Mutating a minibinder against a DUF488 family protein

The target is a DUF488 family protein from the Bacteroidota/Chlorobiota group.

Target sequence: MNTVQIKRIYEPKDESDGFRILVDRLWPRGLKREEAKVDEWLKAVAPSTDLRKWFDHDPEKWEEFRQDYTFELRHCMSAVHDLIDKVKKHKKVTLLYAAQDEKYNHVVVLEKFINNLLQ

Starting binder sequence: MSEEIRALKEEVVEVLRRILAALEANPEFEEQAEEVFNPDRKAALGRPEAYSAVLVFFIVKQIRWSEGLPEELKRLVARLEELARRLEELEAQ

Modelled complex:
Amino acid sequence: MNTVQIKRIYEPKDESDGFRILVDRLWPRGLKREEAKVDEWLKAVAPSTDLRKWFDHDPEKWEEFRQDYTFELRHCMSAVHDLIDKVKKHKKVTLLYAAQDEKYNHVVVLEKFINNLLQ
Amino acid sequence: MSEEIRALKEEVVEVLRRILAALEANPEFEEQAEEVFNPDRKAALGRPEAYSAVLVFFIVKQIRWSEGLPEELKRLVARLEELARRLEELEAQ
């Protein structure tokens, strides 16, 4: 069975993380590549730069962000399929993100989107 | 599908190609060009039927998130929005 979880990249790596995929558009601040222990960086599934800047983790914009980001994902399915292929190949995949806001961030939307496609 | 819808979608693609060219001609919009016209959407330029009114309105929204658009780009986006409104009317019939 293949599982997908989300985790902040600044938390320590755990062996239970499995295959670690960074899904941010920008590389995490203050983190060297060798220290991050990232197996793959799939920035193409992250929100567009302008959508990310517009949203800026504002709770009042959350519903519109969810809709717009979901629409972006539906229209970049080549990138989504790359992610799906990784999830199918590995027993456990952890989606990594840098943002401090654990509620109002894109990885929550992406995790749900991917899980719906895996059903 | 009506011939009118098909003709509108072909015109949408024509305007989108002009928008892409205008974005690519300006280094300051290189990132927007790559994100708005990702590989899937670039491939769809060869398939006008892929463009629904909803998708075209979203592309208009995406481009308008950018600040400082040249007047040529603003006119192209306004034309694209007009085509989307026309498509919406026909698709609702």
């Amino acid at each position: 069975m293949n599982t997908v979880q989300i985790k902040r990249i600044y938390e320590p790596k755990d062996e239970s993380d499995g295959f670690r995929i960074l899904v941010d558009r920008l590389w995490p601040r203050g983190l060297k590549r060798e220290e991050a222990k990232v197996d793959e960086w799939l920035k193409a599934v992250a929100p567009s730069t302008d959508l990310r800047k517009w949203f800026d983790h504002d709770p009042e914009k959350w519903e519109e962000f969810r809709q717009d980001y979901t629409f972006e994902l539906r229209h970049c399915m080549s990138a989504v399929h790359d992610l799906i292929d990784k999830v199918k190949k590995h027993k456990k995949v952890t989606l990594l993100y840098a943002a401090q806001d654990e509620k109002y961030n894109h990885v929550v939307v992406l995790e749900k989107f991917i899980n719906n496609l895996l059903q | 599908m009506s011939e009118e819808i098909r003709a509108l979608k072909e015109e949408v693609v024509e305007v989108l190609r002009r928008i892409l060219a205008a974005l690519e001609a300006n280094p300051e919009f290189e990132e927007q060009a790559e994100e708005v016209f990702n590989p899937d959407r670039k491939a769809a330029l060869g398939r006008p039927e892929a463009y629904s009114a909803v998708l075209v309105f979203f592309i208009v929204k995406q481009i308008r998130w950018s600040e400082g658009l040249p007047e040529e780009l603003k006119r192209l986006v306004a034309r694209l929005e007009e085509l989307a409104r026309r498509l919406e009317e026909l698709e609702a019939q």

Nothing here is measured: the structures are predicted, and every change in binding is a computational model's assessment of them.

Mutant 1. F58H puts a smaller, more polar ring in place of Phe58, in helix 4 of the binder. The starting design has no reliable placement on the target, so Phe58 has no assignable partners. The mutant ranks worse. Its placement is also uncertain, leaving no contacts to explain the result, and the starting sequence remains the working design.

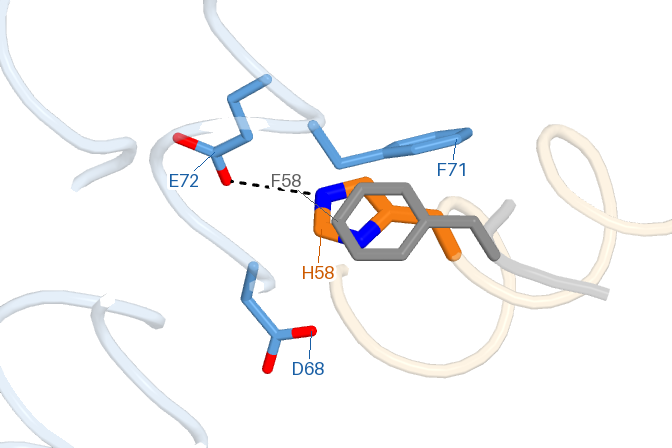
F58H near target Asp68, Phe71 and Glu72, with the old side chain in gray, the new one in orange and target residues in blue. In every panel, a dashed line is a polar contact in that particular model; the text follows the consensus of the predictions, so the two can differ.

Mutant 2. E31S in helix 2, Q62N in helix 4 and S66K in the following loop change three polar binder residues, none with known contacts. Together they underperform in silico and are dropped. There is still no dependable model of the complex, and the effects of the three mutations cannot be separated.

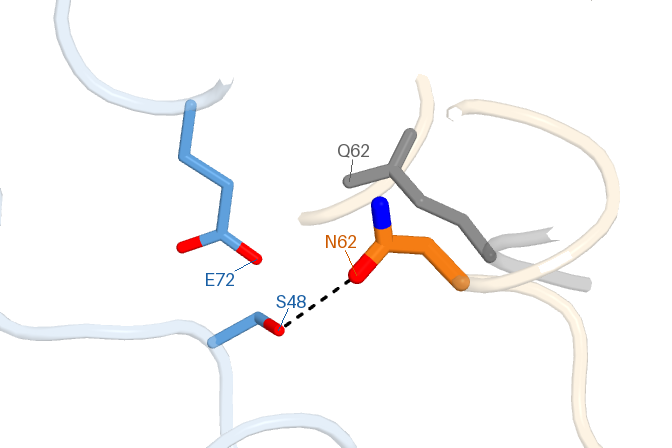
Q62N, shown with target Ser48 and Glu72.

Mutant 3. V54E exchanges a small hydrophobic residue in helix 4, its contacts likewise undefined, for a longer acidic one. The mutant outperforms the starting sequence in silico and becomes the working design. The binder now takes a defined position, with Glu54 lying against target Phe71. No salt bridge appears for Glu54, so the benefit may come from its methylene groups reaching the ring more readily than valine can.

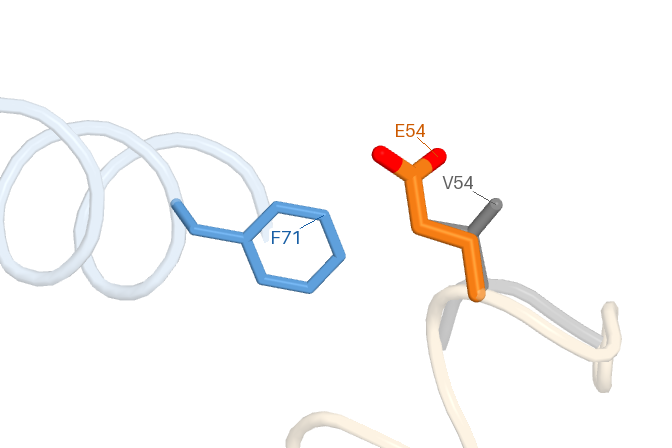
V54E beside target Phe71.

Mutant 4. W65V removes a large indole from helix 4, where Trp65 rests against target Asp50, Leu51 and Asp68. The mutation is predicted to be severely damaging and is not kept. The binder can no longer be placed with confidence, probably because valine is too short to span the surface that tryptophan covers.

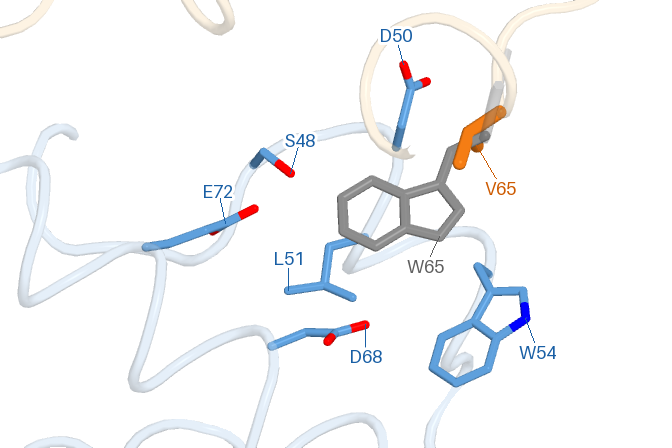
W65V among target residues including Asp50, Leu51, Trp54 and Asp68.

Mutant 5. W65R offers a long, positively charged side chain to the same partners of Trp65: target Asp50, Leu51 and Asp68. This mutant ranks better and is carried forward. Arg65 lies along target Asp50, Leu51 and Trp54 and forms salt bridges with target Glu64 and Asp68. Arginine seems to preserve the reach of tryptophan while adding a charge that complements this acidic patch.

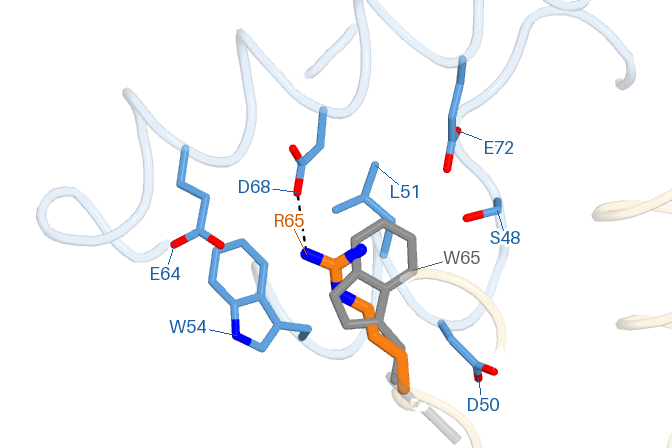
W65R with nearby target residues, including Asp50, Leu51, Trp54, Glu64 and Asp68.

Mutant 6. E24Q neutralizes Glu24, a helix 1 residue with no lasting contact to the target. The ranking is essentially unchanged, and the working design keeps its glutamate. Gln24 also stays out of the interface, which likely accounts for the result. Elsewhere, binder Leu55 loses its contact with target Phe71 at no evident cost.

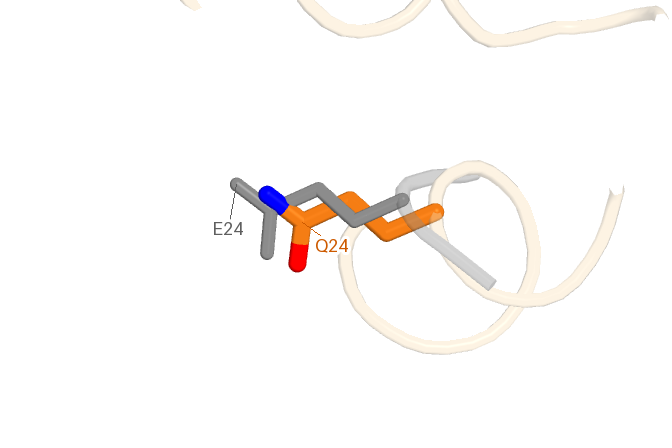
E24Q, with no target residue near enough to be drawn.

Mutant 7. R41M replaces Arg41 in helix 3, which only grazes target His75, with a flexible nonpolar residue. The mutant outperforms the working design by a wide margin in silico and takes its place. Met41 settles against target His75. A plausible reading is that methionine fits the imidazole ring well and spares the cost of partly burying a charge that has no acidic partner on the target.

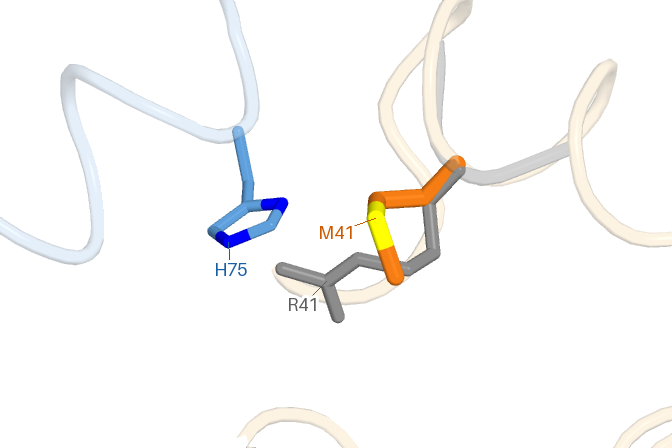
R41M next to target His75.

Mutant 8. E35S, F58I and R65Q alter three interface residues. Glu35, in helix 2, lies against target Arg25, Ser48 and Thr49, with a salt bridge to Arg25 and hydrogen bonds to the backbone and side chain of Thr49. Binder Phe58 contacts target Asp68, Phe71 and Glu72, while binder Arg65 now touches target Asp50 and Leu51 and pairs with Asp68. The combination ranks far worse and is discarded. No reliable complex remains. Losing two charge pairs and an aromatic surface could explain this, though each mutation's share is unknown.

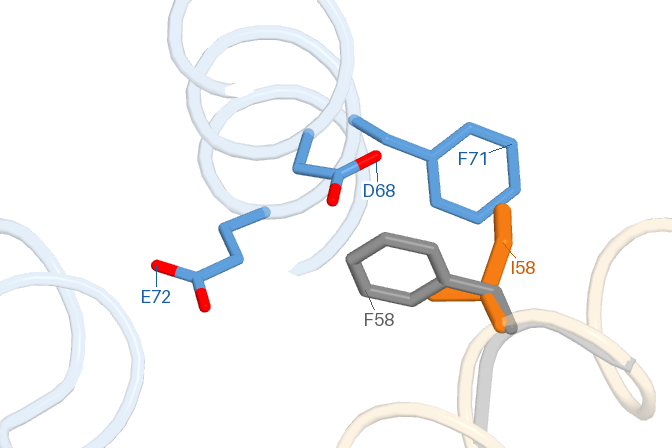
F58I with target Asp68, Phe71 and Glu72, the mutant being laid onto the earlier design's pose.

Mutant 9. E31A is combined with F58L and R65K. Binder Glu31 touches and hydrogen bonds to target Thr49, Phe58 sits against target Asp68, Phe71 and Glu72, and Arg65 spans target Asp50, Leu51 and Asp68. The set is predicted to be highly damaging, so the working design stands. Again the binder has no trustworthy placement. Leucine keeps hydrophobicity and lysine keeps charge, which suggests that side-chain shape matters too, but the loss of Glu31 could also be responsible.

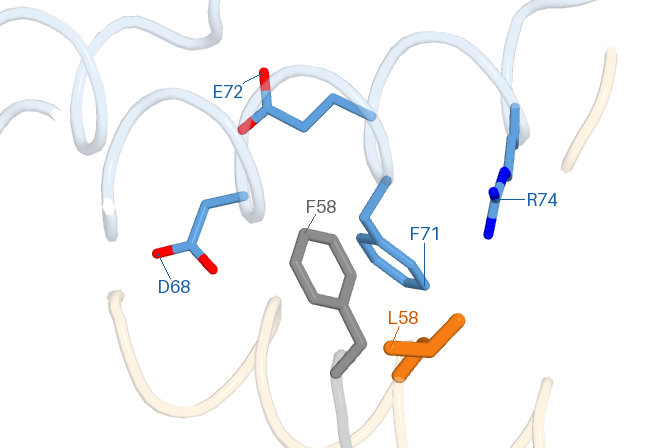
F58L facing target Asp68, Phe71, Glu72 and Arg74.

Mutant 10. E30R reverses the charge of Glu30, a helix 2 residue without a steady target partner. The mutation is predicted to be tolerated, with no clear gain, and is not adopted here. Arg30 finds no partner either, so its charge probably matters little. The hydrogen bond from binder Gln32 to target Asp50 disappears, hinting that this bond is dispensable.

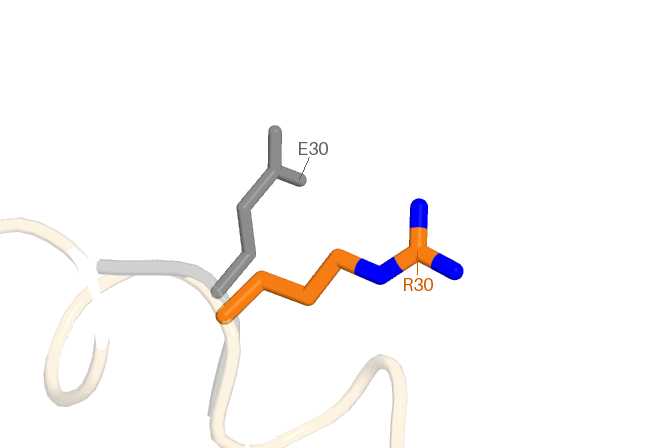
E30R, with no target residue within drawing range.

Mutant 11. Q32L in helix 2, L55D in helix 4 and the loop mutation S66N are made together. Binder Gln32 and Ser66 each hydrogen bond to target Asp50, and binder Leu55 nestles against target Phe71 and His75. The mutant underperforms badly in silico and is set aside. Leu32 only brushes target Asp50, Asn66 preserves the hydrogen bond to it, and binder Arg65 gains contact with target Trp54. Asp55 hydrogen bonds to target His75 but gives up the packing against both rings. Putting a charge in that nonpolar contact is a likely cause, although it is not tested alone.

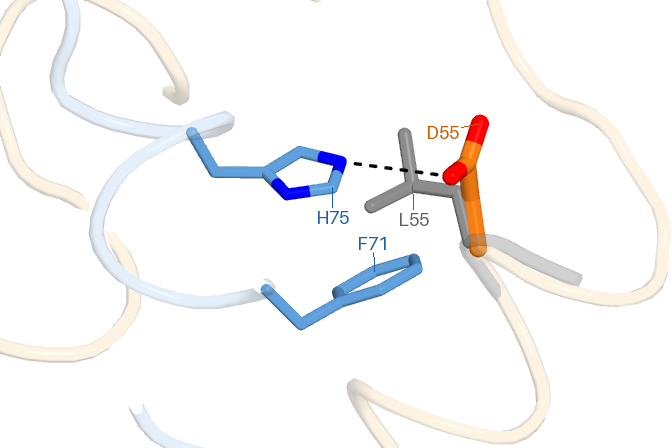
L55D alongside target Phe71 and His75.

Mutant 12. N38T changes the loop residue Asn38, which hydrogen bonds to the backbone of target His75. It ranks far worse, and asparagine stays. Thr38 makes only glancing contact with target His75, and the hydrogen bond is gone. Threonine is also polar, but its shorter, branched side chain probably cannot reach a backbone group that has little freedom to move toward it.

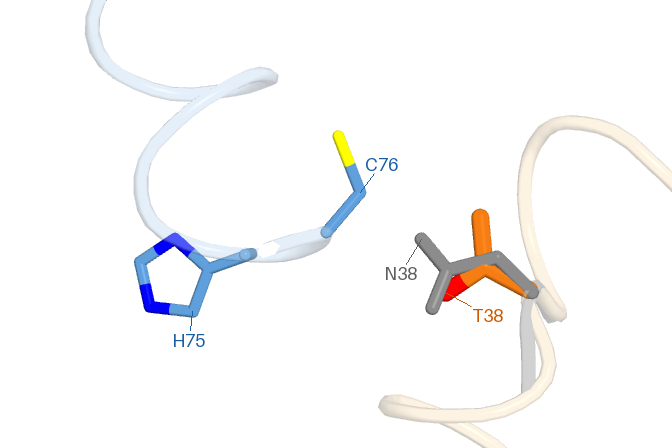
N38T near target His75 and Cys76.

Mutant 13. A78D adds a negative charge to binder helix 5, where Ala78 has no persistent target contact. The mutant ranks about level with the working design and is not retained. Asp78 does not engage the target either, which presumably explains why so little changes.

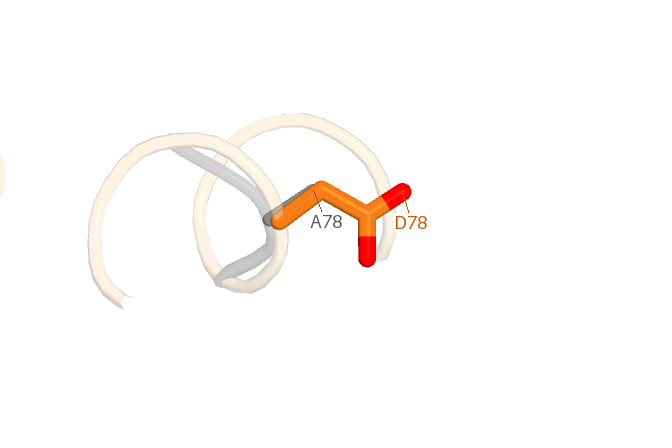
A78D, with no target residue close enough to appear.

Mutant 14. E30R, Q62K and S66N are introduced as a group. Binder Glu30 has no steady partner, Gln62 just skims target Glu72, and Ser66 hydrogen bonds to target Asp50. The group is predicted to be advantageous, and all three mutations enter the working design. Lys62 hydrogen bonds to target Ser48, lies against Asp50 and forms salt bridges with Asp50 and Glu72, while binder Arg30 and Asn66 make no lasting contacts. Binder Arg65 gains a salt bridge to target Asp50 and contact with Trp54. However, target Asp50 loses its bond to binder Gln32 and now sits near the like charge of binder Glu35. Lysine placed between two acids is the likeliest source of the gain, since E30R alone is neutral, but no mutant isolates Q62K.

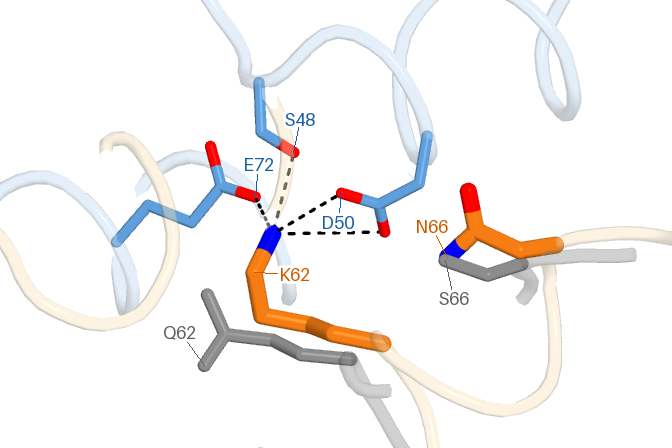
Q62K and S66N with target Ser48, Asp50 and Glu72.

Mutant 15. N38S and K62L are joined by V77A in helix 5. Binder Asn38 bonds to the backbone of target His75, Lys62 engages target Ser48, Asp50 and Glu72, and binder Val77 has no regular target contact. The mutant ranks far worse and is dropped. It yields no convincing arrangement on the target. Serine may be too short at position 38, as threonine seems to be, and leucine cannot form salt bridges; an effect of V77A on the binder's fold cannot be excluded.

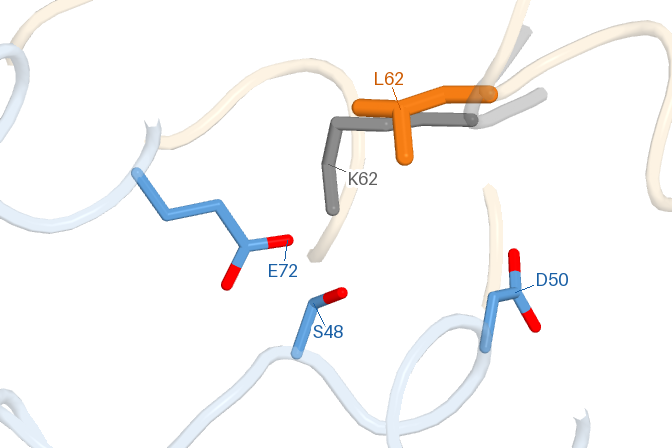
K62L beside target Ser48, Asp50 and Glu72.

Mutant 16. R65W restores the original tryptophan where Arg65 contacts target Asp50, Leu51 and Trp54 and forms salt bridges with Asp50 and Asp68. In silico, the reversion underperforms heavily, so arginine is kept. Trp65 touches all of these residues but makes no salt bridges, and binder Lys62 loses its hydrogen bond to target Ser48 and its packing against Asp50. Covering this patch appears to be less valuable than also matching its charge, and the bulky ring may disturb the neighboring lysine.

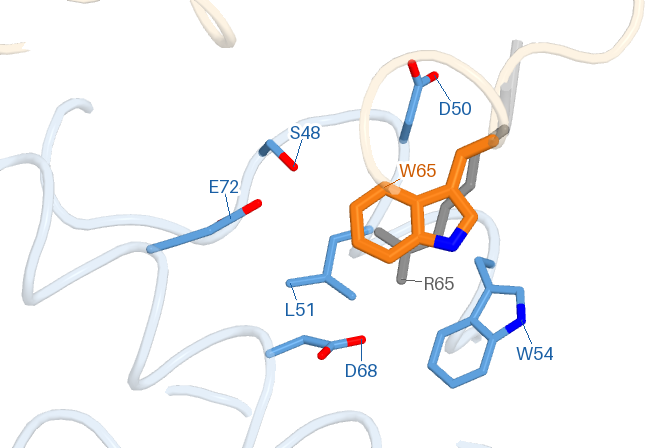
R65W amid target residues including Ser48, Asp50, Leu51, Trp54 and Asp68.

Mutant 17. Q32Y and E35H in helix 2 accompany D40T in helix 3. Binder Gln32 has only marginal contact with target Asp50, while Glu35, also near that acid, engages target Arg25, Ser48 and Thr49. Binder Asp40 lies against target Cys76 and Ser78, hydrogen bonding to the backbone of Met77 and Ser78 and to the Ser78 side chain. The mutations are predicted to be strongly damaging and are not kept. His35 retains only packing against target Thr49, and Tyr32 and Thr40 have no stable partners. Binder Glu31 loses its hydrogen bond to target Thr49, and binder Asn38 and Met41 lose their respective bond and packing with target His75. A new salt bridge from binder Arg65 to target Glu64 does not compensate. The two removed carboxylates probably hold this side of the interface in place, though the mutations cannot be judged individually.

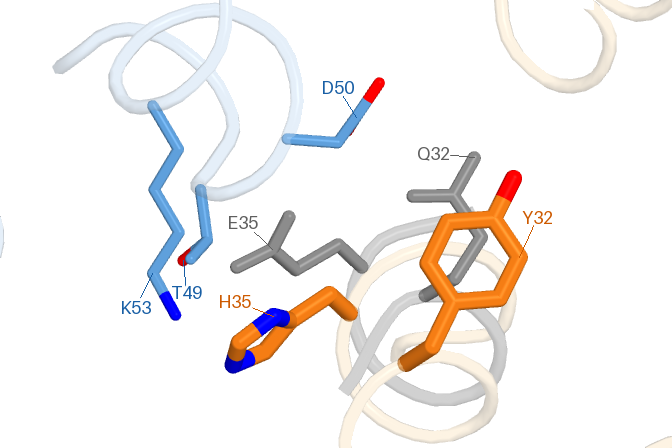
E35H and Q32Y near target Thr49, Asp50 and Lys53, with the old binder laid onto the new pose.

The best design overall is mutant 14, which carries E30R, R41M, V54E, Q62K, W65R and S66N. It ranks far better than the starting binder, and its interface is predicted with confidence.

Final binder sequence: MSEEIRALKEEVVEVLRRILAALEANPEFREQAEEVFNPDMKAALGRPEAYSAELVFFIVKKIRRNEGLPEELKRLVARLEELARRLEELEAQ

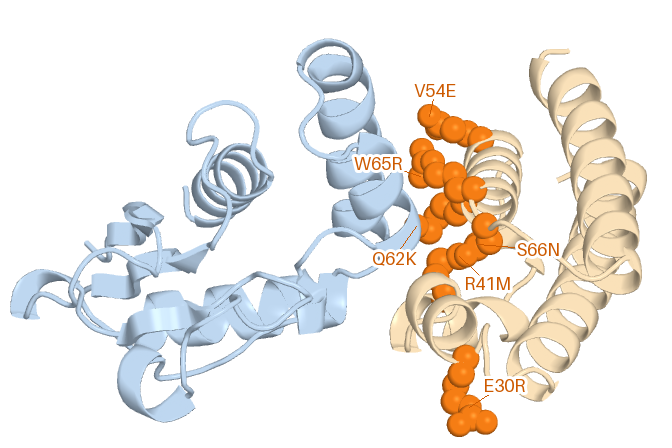
The whole final complex, with the target in pale blue, the binder in pale orange and the side chains that differ from the start as orange spheres.

Against this target, the predictions favor long, positively charged side chains on binder helix 4, facing the acidic surface of target Asp50, Glu64, Asp68 and Glu72. Binder Arg65 has the most direct support, outranking tryptophan in both directions of exchange. Lys62 and the untested Lys61, which pairs with target Glu64 and Asp68, extend the pattern. Around target Phe71 and His75, they favor side chains able to lie against a ring: binder Met41 and Glu54, each supported by a single mutation, and Leu55 and Phe58, whose support comes mainly from combined ones.

The favored designs also keep closely fitted polar groups: binder Glu31 at target Thr49, Glu35 at target Arg25 and Thr49, Asn38 at the backbone of target His75, and Asp40 at target Met77 and Ser78. Binder positions 24, 30 and 78 tolerate the charge changes tried, without clear benefit. The predictions argue against valine or tryptophan at binder position 65, arginine at 41 and threonine at 38 and, less directly, against placing a charge at 55, losing the ring at 58 or removing the carboxylates at 35 and 40.